A glutamate on one of the target's helices sits in the middle of this binding site, where two of a nanobody's loops reach it through their backbones. The target is a probable molybdenum cofactor guanylyltransferase from Bacilli. All the structures and binding changes here come from computation, with nothing measured in the lab.

The target: MGNIAGLLLAGGQSRRFGSPKAFLRMDEKYFYQYSVDSLREITVSIVMITNTELKALFDEEADDLAIITDNEYFKGAGPLAGMYTGMEYLSADWYITAPIDVPFINTAIFHTLLSYEKENIDAVVPVVSGEIQPLISIYHHSVKEVILEQLQKEILSVHRLLENLNVRYIPMKEEKCFYNINLREDYYKWIAGPKNENN

The starting nanobody: QVQLVESGGGLVQAGGSLRLSCTASGYTVSNKNMAWYRQAPGKERELVAAIFGNGRTKYADSVKGRFTISRDNTKNTVSLQMDSLKPEDTAVYYCNARSVDPETGLFSEFWGQGTQVTVSS

Co-folded model of the target and the binder:
Amino acid sequence: MGNIAGLLLAGGQSRRFGSPKAFLRMDEKYFYQYSVDSLREITVSIVMITNTELKALFDEEADDLAIITDNEYFKGAGPLAGMYTGMEYLSADWYITAPIDVPFINTAIFHTLLSYEKENIDAVVPVVSGEIQPLISIYHHSVKEVILEQLQKEILSVHRLLENLNVRYIPMKEEKCFYNINLREDYYKWIAGPKNENN
Amino acid sequence: QVQLVESGGGLVQAGGSLRLSCTASGYTVSNKNMAWYRQAPGKERELVAAIFGNGRTKYADSVKGRFTISRDNTKNTVSLQMDSLKPEDTAVYYCNARSVDPETGLFSEFWGQGTQVTVSS
């Protein structure tokens, strides 16, 4: 098994009545801490990628966690900017991504995805209840260059990224593990892309 | 309703060439991940070639340099040019398309019915 790094995606901001979702709690832990704990069990390094505002808050609250902001050229370009920035910051053979708002995530999901990593596969992406879960997935390091090309063309949709990759889609039954606490608007904006993206 | 229809298969002598074509209806091939798979008797279906949304391609090692996948957006087709054919290329060849609904993330996969390619020695 190659070197595996964790990319904790916290750049897309969805607030619940004035607070970032990352600082909501369940069982005395912040939501982001569930993702961190899950990643630490199976990665050699982790970085959180966020925006300037959230970085200031995380620096006051977070434990010994590397926290960076998006690449200057791609600020505000959603999860792809975060993934690119994290892949530039950490050198690894494979990257595990997770958002900060999935408090039910556990390490077993990532072990399952890693069991499907193979030569010639660019990504392993769960399909839960018929829907892809590209922000809780694994990506081969070669994907960084495809992300860069897409960002340079200002195509921000993760769905469009997957159309350019050799993806292994894995049906999974653990619906609760993938439940995130965010508005449907966040999914539409960052996973599906704007309506004027026709493809 | 998505339909993928393969054509161009047949019997050919080793060293010969064939061009397979996959015509899609109910599905636009431009900027999509499209692939050719094959299945020989008693073997698992295997990837032969893929063309991705950005135009990049991938090939199985066994066909690299001999096969070329291409896309024609005006005819809504994906083709597989097969040169220097060998008896081990004998198989049923299938066109494959995948769709992810950009608004919902719903995943679908589509297959053609297949076209036989037989390479005699």
């Amino acid at each position: 098994m190659g070197n595996i790094a964790g990319l904790l995606l916290a750049g897309g901001q969805s607030r619940r009545f004035g607070s970032p979702k990352a600082f909501l709690r369940m069982d005395e832990k912040y939501f982001y801490q569930y993702s961190v704990d899950s990643l630490r069990e199976i990665t050699v390094s982790i970085v959180m990628i966020t925006n300037t505002e959230l970085k200031a808050l995380f620096d006051e609250e977070a434990d010994d966690l590397a926290i960076i902001t998006d690449n200057e050229y791609f600020k505000g370009a959603g999860p792809l900017a975060g993934m690119y920035t994290g892949m530039e910051y950490l050198s690894a053979d494979w990257y595990i991504t997770a958002p900060i708002d999935v408090p039910f995530i556990n390490t077993a999901i990532f072990h399952t995805l890693l069991s499907y990593e193979k030569e010639n596969i660019d990504a392993v992406v769960p399909v839960v209840s018929g829907e892809i879960q590209p922000l809780i997935s694994i990506y081969h390091h070669s994907v960084k260059e495809v992300i860069l090309e897409q960002l340079q063309k200002e195509i921000l949709s993760v769905h469009r990224l997957l159309e350019n990759l050799n993806v292994r889609y894995i049906p999974m039954k653990e619906e609760k593990c993938f439940y995130n606490i965010n508005l449907r608007e966040d999914y539409y904006k960052w996973i599906a892309g704007p309506k004027n993206e026709n493809n | 309703q998505v339909q993928l229809v393969e054509s161009g298969g047949g019997l050919v002598q080793a060293g010969g060439s064939l061009r397979l074509s996959c015509t899609a209806s109910g599905y636009t091939v431009s900027n999509k991940n499209m692939a050719w798979y094959r299945q020989a008797p008693g073997k698992e279906r295997e990837l032969v070639a893929a063309i991705f949304g950005n135009g990049r391609t991938k090939y199985a090692d066994s066909v690299k340099g001999r096969f070329t996948i291409s896309r024609d957006n005006t005819k809504n087709t994906v083709s597989l040019q097969m040169d220097s054919l060998k008896p081990e290329d004998t198989a049923v060849y299938y066109c494959n398309a995948r769709s992810v609904d950009p608004e919902t993330g719903l995943f679908s996969e589509f297959w053609g019915q297949g076209t036989q390619v037989t390479v005699s020695s």

Numbering runs sequentially along each chain, without an antibody numbering scheme. That glutamate is the target's E163, and it is hydrogen bonded by the binder's N33 in CDR1 and G53 in CDR2. The rest of CDR2 lies along target residues N164 to N166 and reaches out to E149 and D122. CDR3 covers a more hydrophobic area around the target's I132, H159 and Y169. Each round mutates the best design so far, which we'll call the template.

In round 1, K58R/F107Y is predicted to weaken binding. In the template, K58 of CDR2 forms a salt bridge with the target's D122 and a hydrogen bond to the backbone of N120. F107 of CDR3 rests against the target's V127, I132 and Y169 while its backbone pairs with G130. The mutant yields no reliable complex, so we can't tell which mutation is responsible.

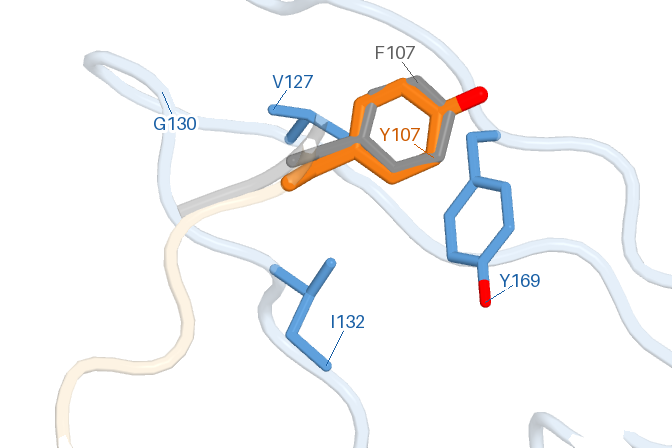
F107Y beside target residues V127, G130, I132 and Y169, with the old side chain in gray, the new one in orange and the target's residues in blue. In every panel, a dashed line is a polar contact in that particular model; some don't hold up in repeat predictions, and the text doesn't count them.

With S30E/V100I in round 2, the predicted affinity rises. S30 in CDR1 only grazes the target's N199, and E30 finds no lasting partner. In CDR3, V100 sits against the target's I132 and H159, with a backbone hydrogen bond to H159. Isoleucine loses that bond but keeps both neighbors and also reaches L162 and Y169. An extra carbon filling a hydrophobic hollow is a plausible explanation, though neither mutation is tested alone. Both enter the template.

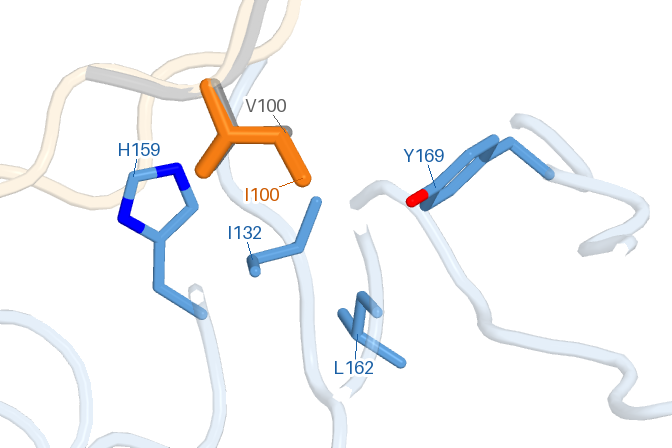
V100I among the target's I132, H159, L162 and Y169.

Round 3 brings P102F/E103I, a CDR3 pair that seems to hurt binding in the model. Phenylalanine keeps the proline's contact with the target's H159 and adds A192. E103 has no steady partner, and isoleucine only brushes the target's Y187 and Y188. Meanwhile, the binder's N33 loses its backbone hydrogen bond to E163. Giving up a rigid proline may unsettle the loop more than the added hydrophobic surface can repay.

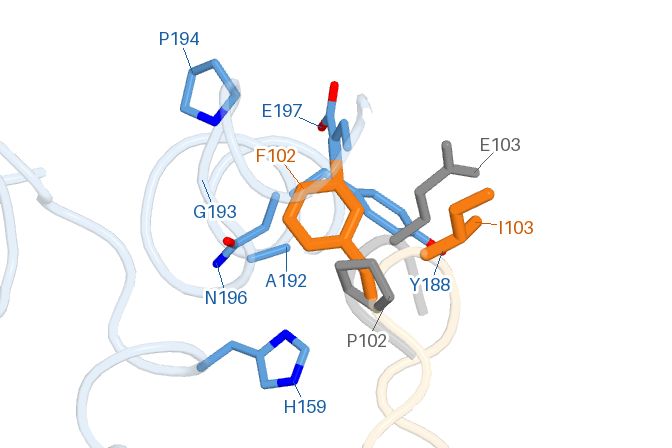
P102F/E103I with nearby target residues, including H159, Y188 and A192.

The F52K/I100Y mutant of round 4 should bind the target far less avidly than the template. F52 in CDR2 normally lies across the target's N164, L165 and N166, while I100 occupies the hollow by I132 and L162. No trustworthy pose emerges for the mutant. Lysine lacks the flat face of a ring and tyrosine may be too large for the hollow, so either could be at fault.

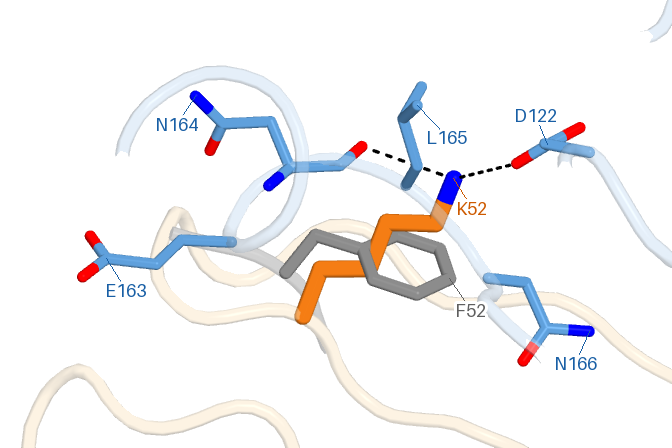
F52K near the target's D122 and E163 through N166.

In round 5, R98K has no clear effect on predicted binding. R98 in CDR3 lies against the target's Y169 and hydrogen bonds to the backbone of V167. Lysine keeps the Y169 contact and drops the bond, which suggests that a long, flexible, positive side chain matters more than the bond itself. The template keeps its arginine.

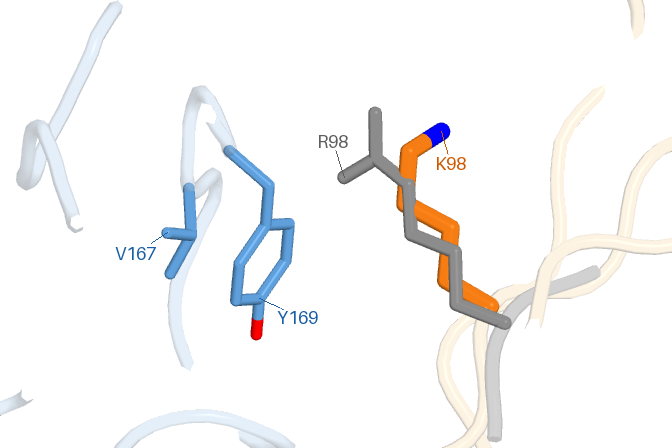
R98K beside the target's V167 and Y169.

With G105V in round 6, the computed affinity falls. G105 in CDR3 pairs its backbone with that of the target's I132. Valine preserves the pairing and adds contact with E131 and I132, but the binder's N33 loses its backbone bond to E163. A side chain that branches so close to the backbone may shift how the nanobody sits.

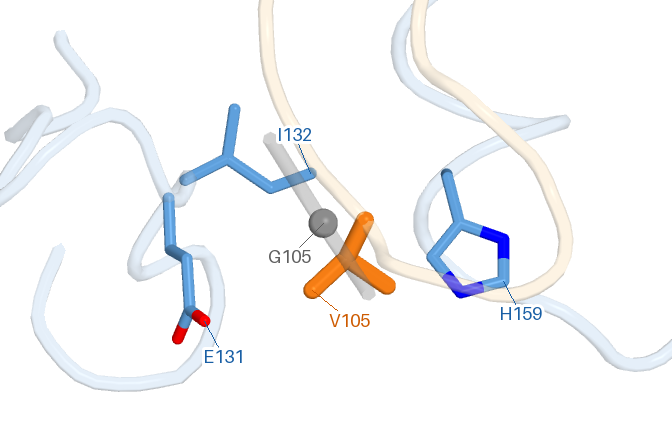
G105V with the target's E131, I132 and H159.

Round 7 tries R98Y, which seems to hurt predicted binding badly. The arginine's contacts with the target's V167 and Y169 give way to a complex that can't be placed with confidence. Since lysine is tolerated here, the likely trouble is the stiff, broad ring, the missing charge, or both.

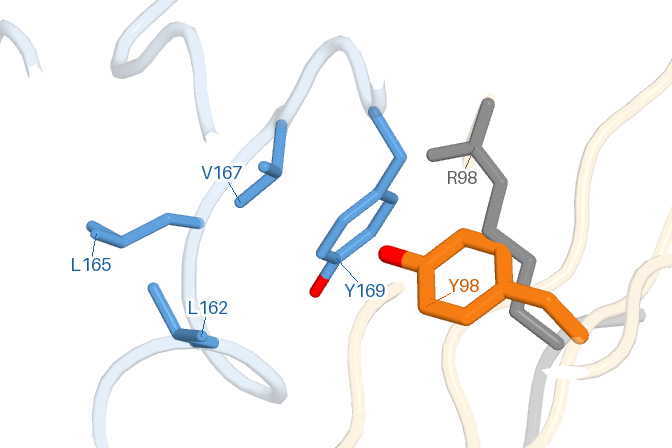
R98Y near the target's L162, L165, V167 and Y169.

The G105Y mutant of round 8 should bind more avidly than the template. Tyrosine keeps the backbone pairing with the target's I132 and lays its side chain against I132 and P134. The valine result shows that added bulk alone isn't enough. Tyrosine branches farther from the backbone and reaches P134, and aromatic rings often pack well against proline. Y105 joins the template.

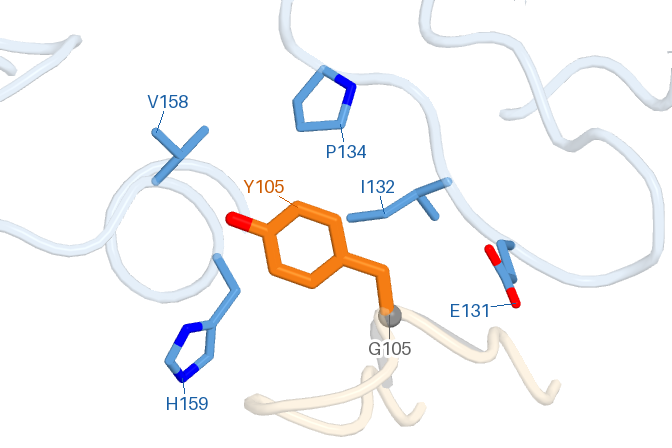
G105Y with the target's E131, I132, P134, V158 and H159.

In round 9, R98K/T104L weakens the modelled binding. K98 again keeps the target's Y169 and gives up the bond to V167. At CDR3 position 104, leucine skims the target's E131 just as threonine does. Farther off, the binder's N33 loses its hold on E163. Because R98K alone was about neutral, suspicion falls on T104L or on the combination.

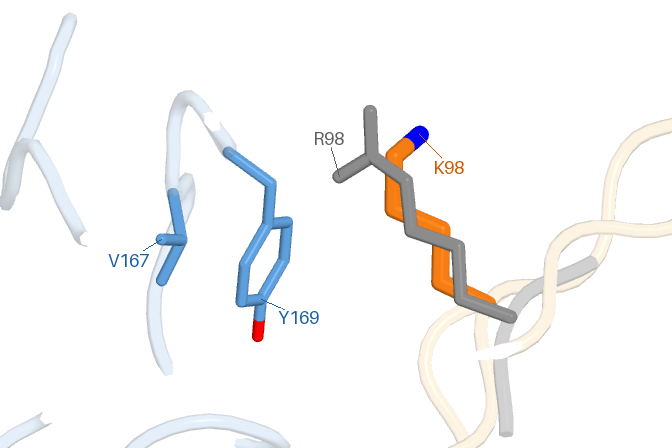
R98K next to the target's V167 and Y169.

With N33L/F107Y in round 10, the expected affinity drops. L33 retains the backbone bond to the target's E163, but loses the asparagine's packing against that residue and its bond to the L165 backbone. Y107 makes the same contacts as phenylalanine. Elsewhere in the binder, G53 gains a backbone bond to N164 and R98 slips off Y169. The cost could come from leucine's poorer fit or from a hydroxyl added in hydrophobic surroundings.

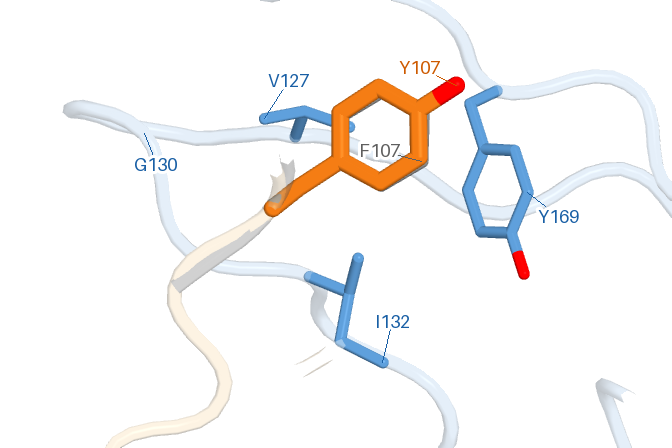
F107Y among the target's V127, G130, I132 and Y169.

Round 11 tests N31G, which seems not to matter for predicted binding. Asparagine and glycine both make only glancing contact with the target's E163, so this CDR1 side chain probably contributes little. The template is unchanged.

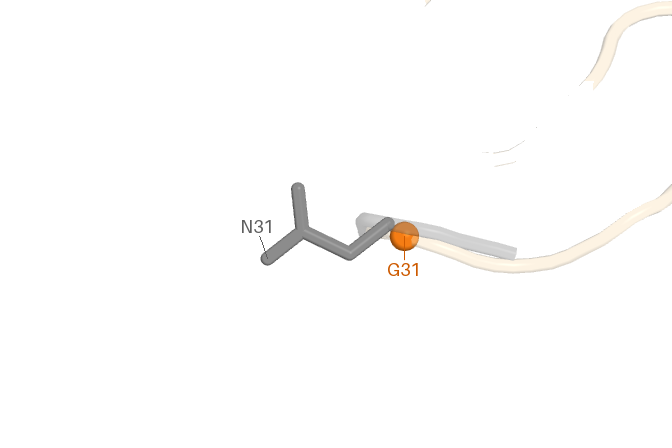
N31G, with no target residue near enough to be drawn.

The T104E mutant of round 12 should bind much less avidly than the template. Old and new side chains alike only skim the target's E131, yet the binder's N33 stops packing against E163 and I100 loses Y169. Repulsion from E131 is possible, but such slight contact hardly explains so large a drop. Taken with round 9, it hints that threonine helps shape the loop.

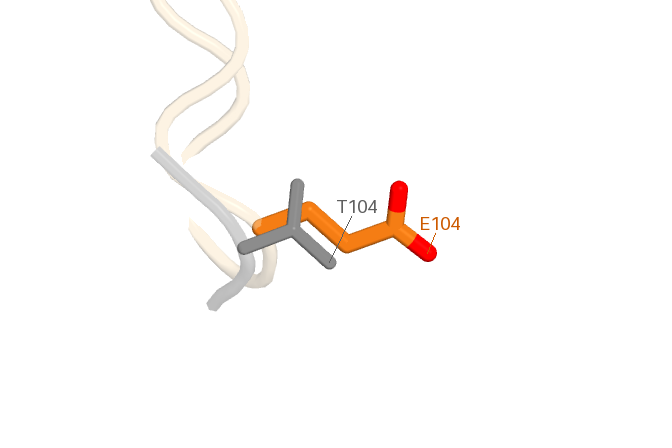
T104E, with no target residue within drawing range.

In round 13, L106R leaves predicted binding about the same. L106 in CDR3 rests on the target's G130 and E131, whereas arginine only brushes those residues and S129, forming no salt bridge. Close packing here appears dispensable, and the template keeps leucine.

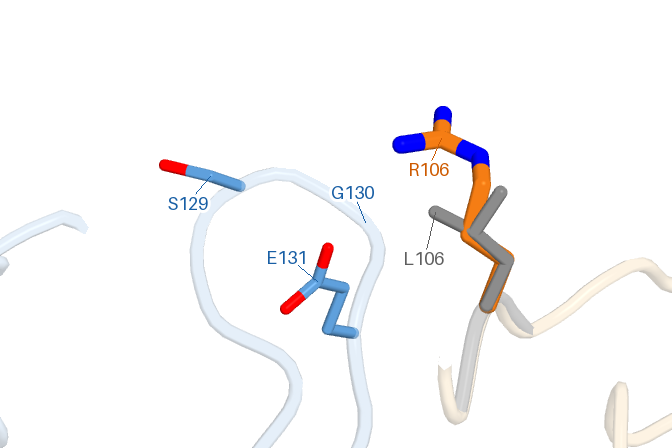
L106R beside the target's S129, G130 and E131.

With N54K/K58S in round 14, the computed affinity falls sharply. In CDR2, K54 still touches the target's N164 but lacks the backbone hydrogen bond that N54 makes to it. K58, which in this template bonds to the N120 backbone and lies against N120 and N166, becomes a serine that reaches only N166. The binder's N33 also loses its backbone bond to E163. The loss of these polar anchors may loosen CDR2, though the two mutations can't be separated.

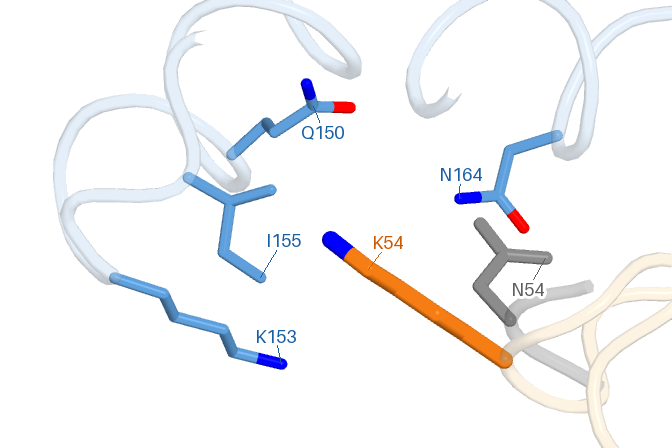
N54K with the target's Q150, K153, I155 and N164.

Round 15 makes Y105G/F107Y, which seems to hurt modelled binding severely. Glycine keeps the backbone pairing with the target's I132 but surrenders the ring's contacts with I132 and P134, undoing the gain of round 8. Y107 again matches the contacts of phenylalanine, and again the binder's R98 leaves Y169. N33 also stops packing against E163. Every variant carrying F107Y has fared worse, although it never appears alone.

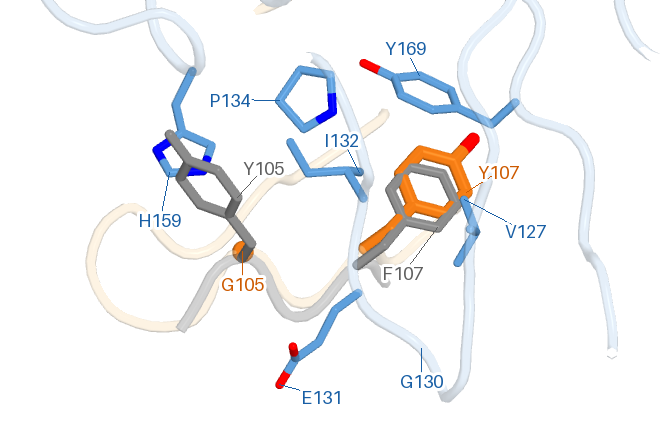
Y105G/F107Y with target residues including V127, G130, I132, P134 and Y169.

The N33P/K58R mutant of round 16 should bind more avidly than the template. Proline gives up the asparagine's hydrogen bonds to the target's E163 and L165 but still nestles against E163, and it may stiffen CDR1. R58 keeps the lysine's bond to the N120 backbone, adds one to the N120 side chain and forms a salt bridge with D122, while leaving N166. The binder's I100 loses touch with Y169. Arginine's broad, charged tip suits this polar corner, but the credit belongs to the pair, and both mutations are kept. The result also suggests that K58R was not inherently the problem in round 1.

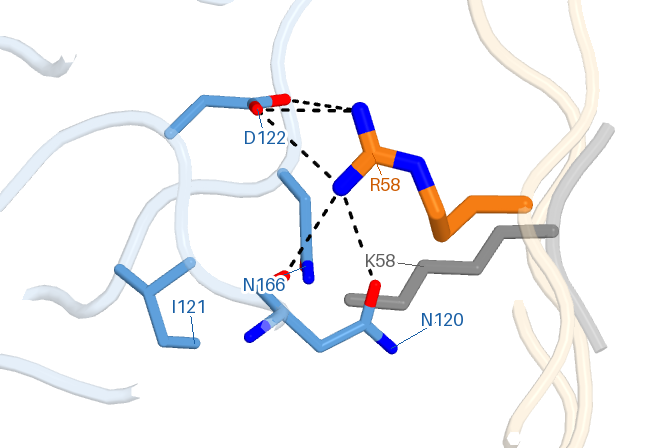
K58R with the target's N120, I121, D122 and N166.

The best design overall carries S30E/N33P/K58R/V100I/G105Y. It is predicted to bind far better than the starting nanobody, with a confidently modelled interface in which the binder's K32 also forms a salt bridge with the target's E163.

Its sequence: QVQLVESGGGLVQAGGSLRLSCTASGYTVENKPMAWYRQAPGKERELVAAIFGNGRTRYADSVKGRFTISRDNTKNTVSLQMDSLKPEDTAVYYCNARSIDPETYLFSEFWGQGTQVTVSS

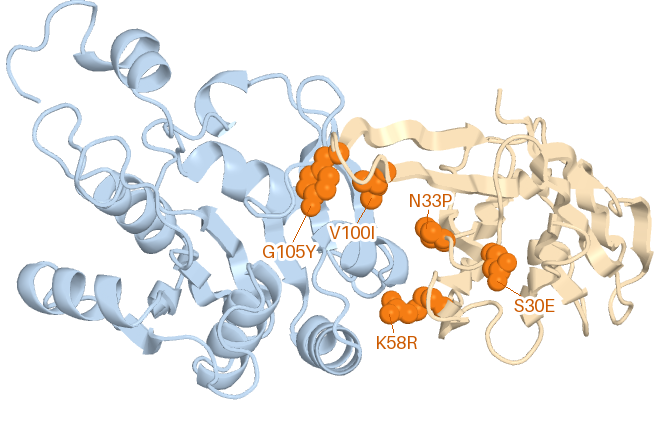
The whole final complex, with the target in pale blue, the binder in pale orange and the side chains that differ from the start as orange spheres.

So what does this target want? The predictions favor a CDR3 that pairs its backbone with the target's G130 and I132 and covers the surrounding hydrophobic surface with well-fitted side chains. That means isoleucine at binder position 100, tyrosine at 105 reaching the target's P134, and phenylalanine at 107. Position 98 suits a long, positive residue against the target's Y169, either arginine or lysine.

On the polar side, the favored designs keep the binder's F52 across N164 to N166, the backbones of G53 and N54 bonded to E163 and N164, and R56 paired with E149. They do best with R58 at the target's N120 and D122, combined with P33 against E163. Binder positions 31 and 106 tolerate the changes tried.

The predictions argue against tyrosine at 98, valine at 105 and glutamate at 104. With less certainty, since these changes came in pairs, they also disfavor tyrosine at 100 or 107, leucine at 33 or 104, lysine at 52 or 54, serine at 58, and bulky hydrophobic residues at 102 and 103.